Minibinder variants against TsaE

The target is the tRNA threonylcarbamoyladenosine biosynthesis protein TsaE from Bacteroidota.

Target sequence: MEIIVNTTADLSVAAQTLLNRFPKDRIFLLYGPMGAGKTTFIKYLCEQLGVKDSTSSPTFSIVNEYDSDNGLIYHFDFYRIKDEQEAFDFGYEEYFYSGAYCFIEWPEKIPNLLPEEAKEIQISIVDPDTRKISIR

Starting minibinder sequence: GPATPAELRARRRALRREFRRLVRRHGLREGSRRYERFKNYYRYFAVYFVASLAYRGTGNPDFARRLAAFAALMRARYLRVLRE

The predicted pose of the binder on its target:
Amino acid sequence: MEIIVNTTADLSVAAQTLLNRFPKDRIFLLYGPMGAGKTTFIKYLCEQLGVKDSTSSPTFSIVNEYDSDNGLIYHFDFYRIKDEQEAFDFGYEEYFYSGAYCFIEWPEKIPNLLPEEAKEIQISIVDPDTRKISIR
Amino acid sequence: GPATPAELRARRRALRREFRRLVRRHGLREGSRRYERFKNYYRYFAVYFVASLAYRGTGNPDFARRLAAFAALMRARYLRVLRE
Repeated sequence: MEIIVNTTADLSVAAQTLLNRFPKDRIFLLYGPMGAGKTTFIKYLCEQLGVKDSTSSPTFSIVNEYDSDNGLIYHFDFYRIKDEQEAFDFGYEEYFYSGAYCFIEWPEKIPNLLPEEAKEIQISIVDPDTRKISIR
Repeated sequence: GPATPAELRARRRALRREFRRLVRRHGLREGSRRYERFKNYYRYFAVYFVASLAYRGTGNPDFARRLAAFAALMRARYLRVLRE
């Protein structure tokens, strides 16, 4: 599944399409280079799920939690962790297996700790105004 | 020595086969509460067991032991679900 994004309206449609296509999935791994739009796309995913409050990257904290119409949503950013032991010591697994939605930036920082059946989202920069969102 | 990437991949495949075997043997119906609980604990077990092998024989033996201990806990939990 691939979606081309040129505008913020495209992002909103992409978020809706992804969530409707994978209605039973809860753990989403976001891959892509710095500046590709991972945090921005997570904002639109959260909005589709009913989050009303402002969302922001948890880059300096490991996880932020948001209230939604259907329970808690967790947004992870592993950019700053030193190693997988730090994630394990944090207790990340209680969030991943809670049944809540988890949107994870920089999942490549914990390659041995990721759930095998998590959905992988790749955001690619096509040009300065165009992104490609691939889901597997 | 530490497990190679090929050995880790082979172990993941074996764990996927075992998952399917246990589902069949115990008559777990996809979508049932018992199936979902079993699936969740088994996924924890599989991830941490393979992770422990990735760290075994490296410079962090304490972390390998901690991962194996958590995998053992998850195994005990999914076995309990299978006995229900």

All structures and binding effects described here are computed predictions, with no measurements behind them.

The first candidate puts Y55R/F63Y into the starting design, the initial template. Binder Y55 hydrogen-bonds to target E84, and binder F63 rests against target E84, Q85 and F88. Predicted affinity falls sharply. No reliable bound arrangement emerges, and either mutation could be responsible.

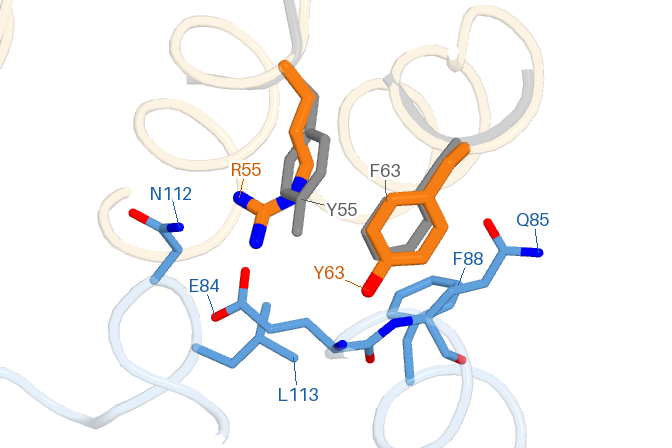
Y55R/F63Y overlaid on the template's pose near target E84, Q85 and F88, with old side chains gray, new ones orange and target residues blue. The close-ups each come from a single predicted structure, whose polar contacts are dashed; a bond that most other predictions lack is treated as absent in the text.

R43K/Y44R changes the binder's second helix, where R43 only grazes target Y97 and E117, while Y44 lies against target E93 and Y97 and hydrogen-bonds to the E93 backbone. The pair is predicted to boost binding greatly and becomes the template. R44 keeps the Y97 contact and forms a salt bridge with E93, whereas K43 hardly reaches the target. The new charge pair is the likelier cause, though the mutations are not separated.

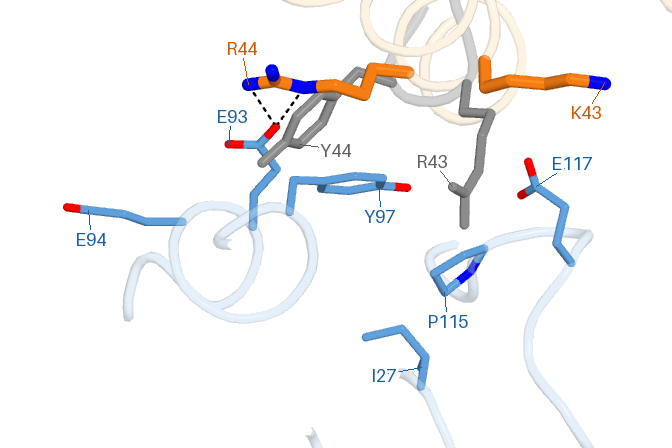
R43K/Y44R with target E93, Y97 and E117.

In R16K/F63W, the original arginine forms a salt bridge with target E116, and the phenylalanine covers target E84, Q85 and F88. This candidate is predicted to destabilize the complex severely. Both new residues keep those partners, but binder N60 loses its hydrogen bond to target Q85, and binder L67 leaves target F88. The larger indole may push its neighbors out of place.

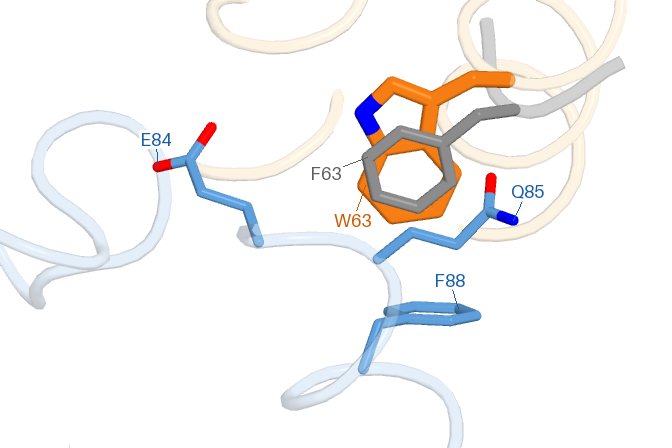
F63W beside target E84, Q85 and F88.

F63L alone replaces the same ring over target E84, Q85 and F88. Predicted affinity falls steeply, and the binder can no longer be placed with confidence. Leucine is also hydrophobic, so the site probably depends on the broad, flat shape of phenylalanine.

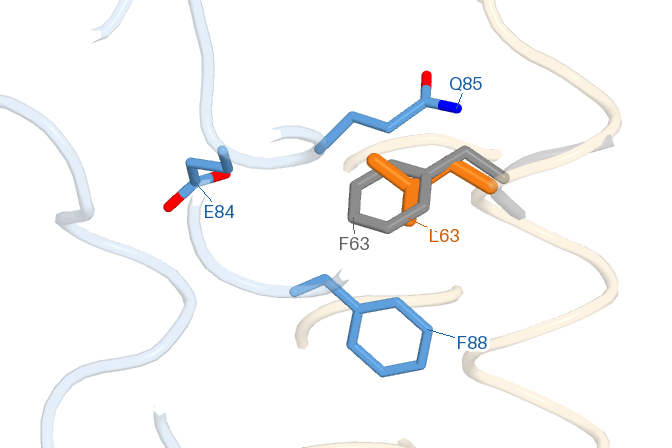
F63L beside target E84, Q85 and F88.

In the binder's third helix, F70R replaces a ring that touches target F88 and E93. The mutation is predicted to improve binding and is carried forward. R70 stays against F88 and adds a salt bridge to E93, which also gains packing from binder R44 and a hydrogen bond from binder Y48. Arginine seems to suit both neighbors, offering a hydrocarbon stem to the ring and a positive tip to the acid.

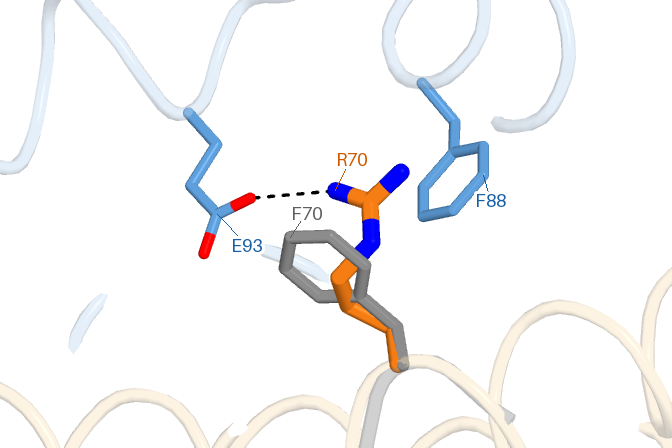
F70R with target F88 and E93.

Y48F/A51Y alters binder Y48, which contacts target F88, Y92 and E93 and hydrogen-bonds to the latter two, and binder A51, which sits against target N112. The combination is predicted to impair binding badly. F48 keeps the packing without the hydrogen bonds. Y51 reaches target E84, N112 and L113 and hydrogen-bonds to E84, while binder Y55 and F63 lose their hold on that glutamate. Crowding by Y51 is plausible, although the missing hydroxyl at 48 may contribute.

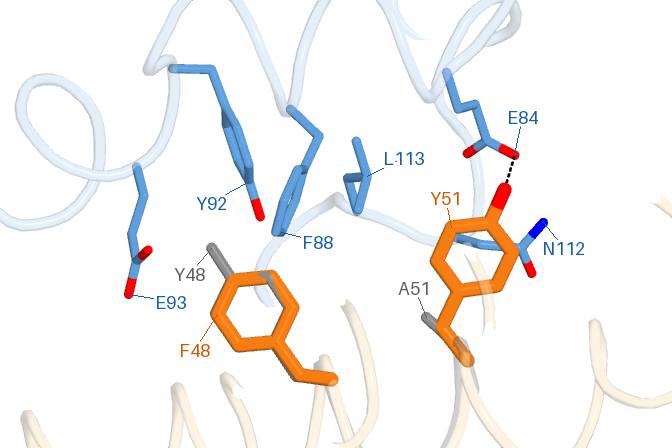
Y48F/A51Y among target E84, F88, Y92, E93 and N112.

A51S/F63W changes the alanine next to target N112 and the phenylalanine over target E84, Q85 and F88. A large fall in predicted affinity follows, even though S51 adds a hydrogen bond to the N112 backbone. As in the earlier tryptophan candidate, binder N60 and L67 lose target Q85 and F88, respectively. The repetition points toward W63 without isolating it.

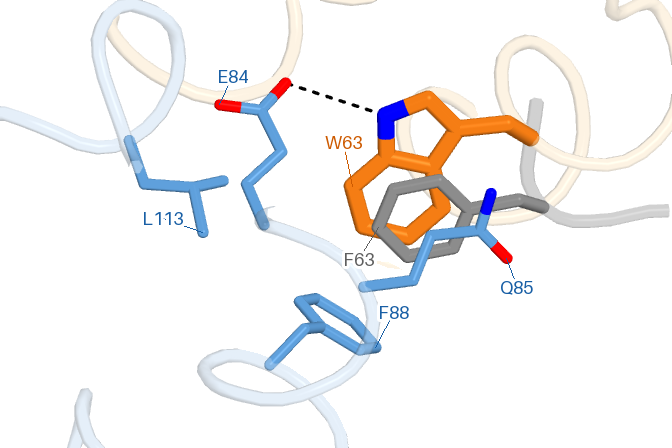
F63W with target E84, Q85, F88 and L113.

R66Y replaces a binder arginine that leans on target F88 and forms a salt bridge with target D89. It is predicted to diminish binding greatly. Y66 still touches F88, but the salt bridge is gone, as are the packing of binder R44 and Y48 against target E93 and Y92 and the hydrogen bond from binder N60 to target Q85. Either lost charge or a poorly fitting ring could be the cause.

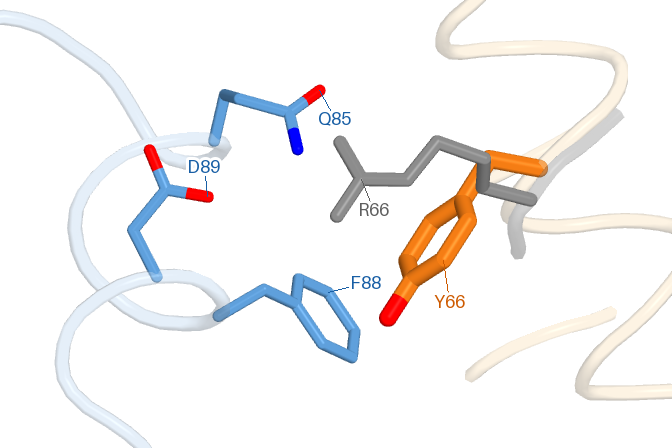
R66Y near target Q85, F88 and D89.

R66A trims that same arginine, the partner of target F88 and D89, to a methyl group. Predicted affinity is essentially unchanged, and the template keeps R66. A66 touches F88 without bridging to D89, and a salt bridge that binder K43 makes with target E117 in this template also disappears. The D89 bridge thus looks dispensable, suggesting that tyrosine's penalty comes from its bulk or shape.

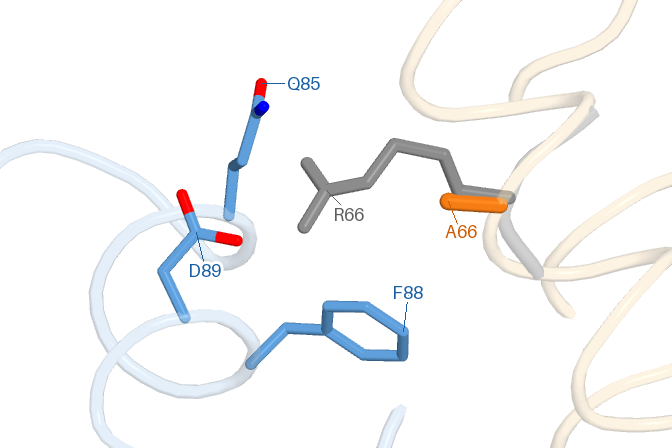
R66A near target Q85, F88 and D89.

K43S/Y48L exchanges the lysine paired with target E117 and the tyrosine that touches target F88 and hydrogen-bonds to target Y92 and E93. Predicted affinity rises, and both mutations enter the template. S43 merely brushes target Y97, while L48 fits against F88 and E93. Binder N40 gains a hydrogen bond to the Y97 backbone, and binder R70 adds packing against E93. Smaller side chains may let the helices settle better, but neither mutation can be credited alone.

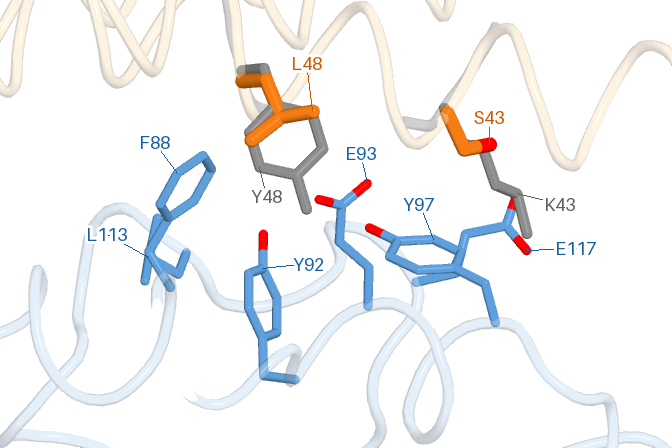
K43S/Y48L with target F88, Y92, E93, Y97 and E117.

L67A shortens a binder leucine lying against target F88. The change is predicted to destabilize the complex. A67 scarcely reaches the ring and binder R70 loses its packing against target E93, although binder R66 picks up target Q85. Leucine's length probably helps bury F88.

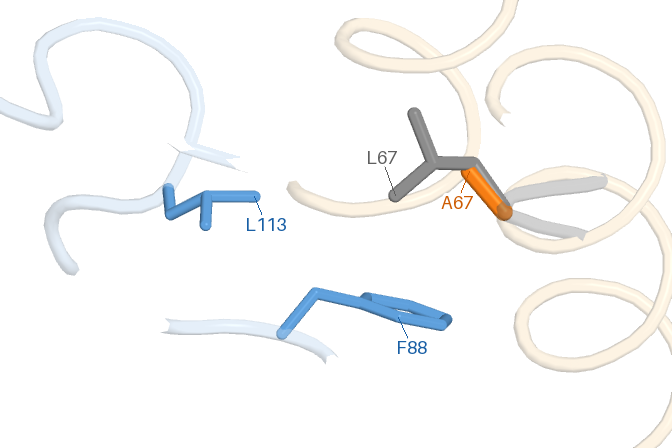
L67A beside target F88 and L113.

R44N/N60E replaces the arginine that bridges to target E93 and lies along target Y97, together with the loop asparagine hydrogen-bonded to target Q85. The pair is predicted to impair binding severely and yields no dependable bound structure. Removing a positive charge and adding a negative one may both be costly against this acidic surface.

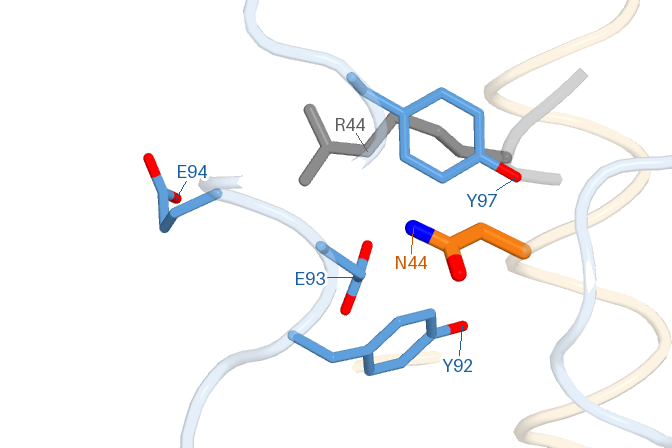
R44N overlaid on the template's pose near target E93, E94 and Y97.

R44F changes only the arginine at target E93 and Y97. Predicted affinity falls a long way. F44 touches both residues but cannot form the salt bridge. Binder R16 also loses packing against target E116, and binder N40 its bond to Y97, while binder R70 gains a hydrogen bond to the backbone of target F88. Packing alone appears to be a poor substitute for positive charge at 44.

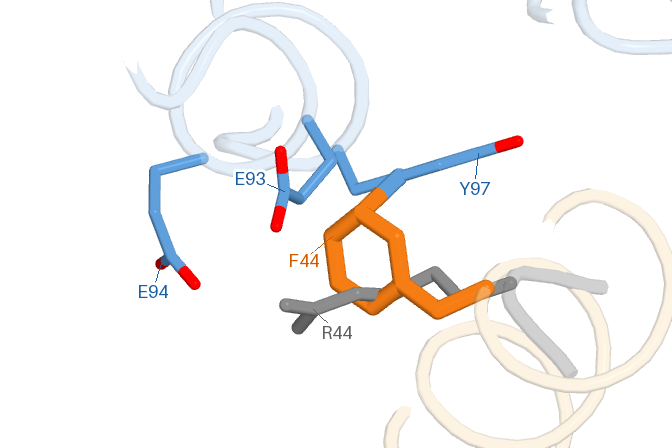
R44F with target E93, E94 and Y97.

R66K swaps one basic residue for another where the binder meets target F88 and D89. Predicted binding holds level, so the template stays. K66 preserves both the packing and the salt bridge, consistent with a position that does not specifically need arginine.

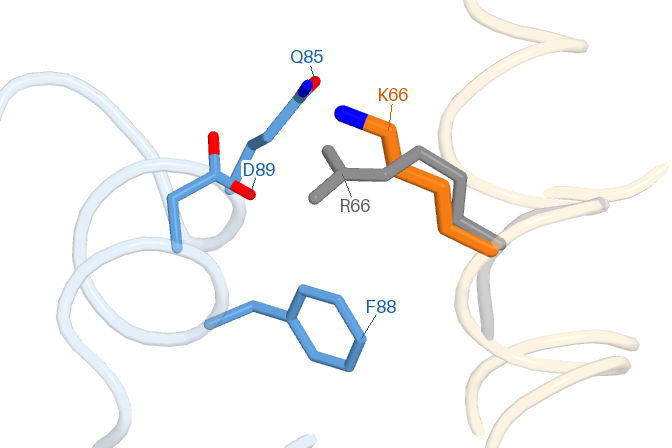
R66K near target Q85, F88 and D89.

L48F/R83A alters the leucine against target F88 and E93 and a binder arginine with no lasting target contact. There is no appreciable change in predicted affinity, and neither mutation is kept. F48 adds contact with target Y92, binder R70 loses packing against E93, and A83 remains unengaged. This apparent tolerance of F48 makes A51Y the likelier culprit in Y48F/A51Y, though the templates differ.

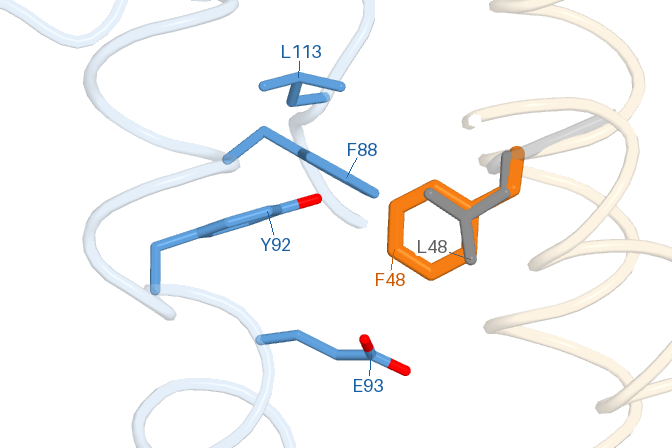
L48F among target F88, Y92, E93 and L113.

V47K/F63Q replaces the valine touching target L113 and the phenylalanine spanning target E84, Q85 and F88. The candidate is predicted to destabilize the complex greatly, and its bound position is uncertain. Both mutations put polar groups where nonpolar ones were packed, so either could account for the loss.

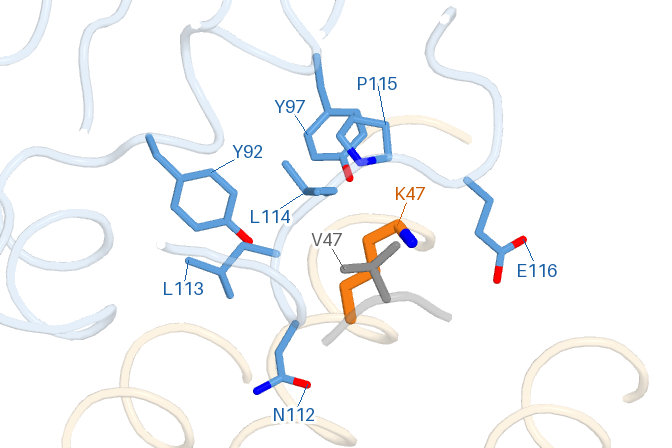
V47K with target Y92, Y97, N112 and L113.

K39I/Y55R changes a lysine that forms a salt bridge with target E117 and the tyrosine that rests on and hydrogen-bonds to target E84. Together they are predicted to diminish binding sharply, leaving no trustworthy model of the contacts. Both candidates containing Y55R fare badly, hinting that positive charge cannot replace tyrosine here, but each carries a second mutation.

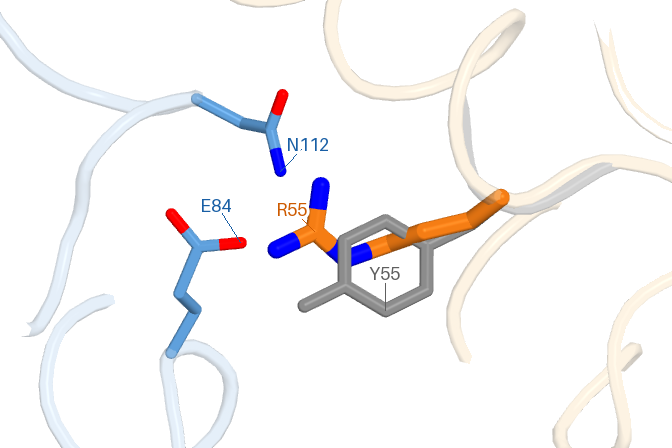
Y55R overlaid on the template's pose beside target E84 and N112.

The best design of the series carries R43S/Y44R/Y48L/F70R relative to the start. Its predicted affinity is far higher, and its interface is modelled with confidence.

Final sequence: GPATPAELRARRRALRREFRRLVRRHGLREGSRRYERFKNYYSRFAVLFVASLAYRGTGNPDFARRLAARAALMRARYLRVLRE

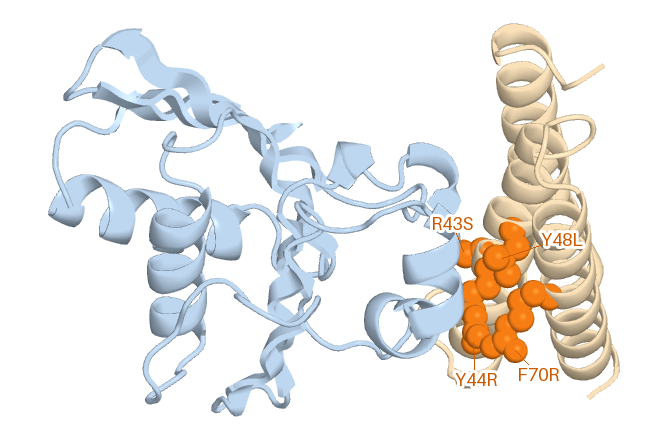
The whole final complex, with the target pale blue, the binder pale orange and side chains that differ from the start as orange spheres.

The predictions favor a binder that surrounds target F88 with hydrophobic surface and meets target E93 with positive charge. On the binder, that means phenylalanine at 63, leucine at 67, leucine or phenylalanine at 48, and arginines at 44 and 70. Around this core, the favored design keeps binder V47 on target L113, a small A51 by target N112, and hydrogen bonds from binder N40, Y55 and N60 to target Y97, E84 and Q85, respectively. Binder R16 and K39 pair with target E116 and E117. None of these surrounding positions is tested alone.

Binder position 66 accepts arginine, lysine or alanine, and serine serves at 43, so not every salt bridge appears to add predicted affinity. The clearest things to avoid are leucine at 63, alanine at 67, phenylalanine at 44 and tyrosine at 66. Paired mutations also argue, less directly, against larger or more polar residues at 63, bulk at 51, arginine at 55, lysine at 47 and glutamate at 60.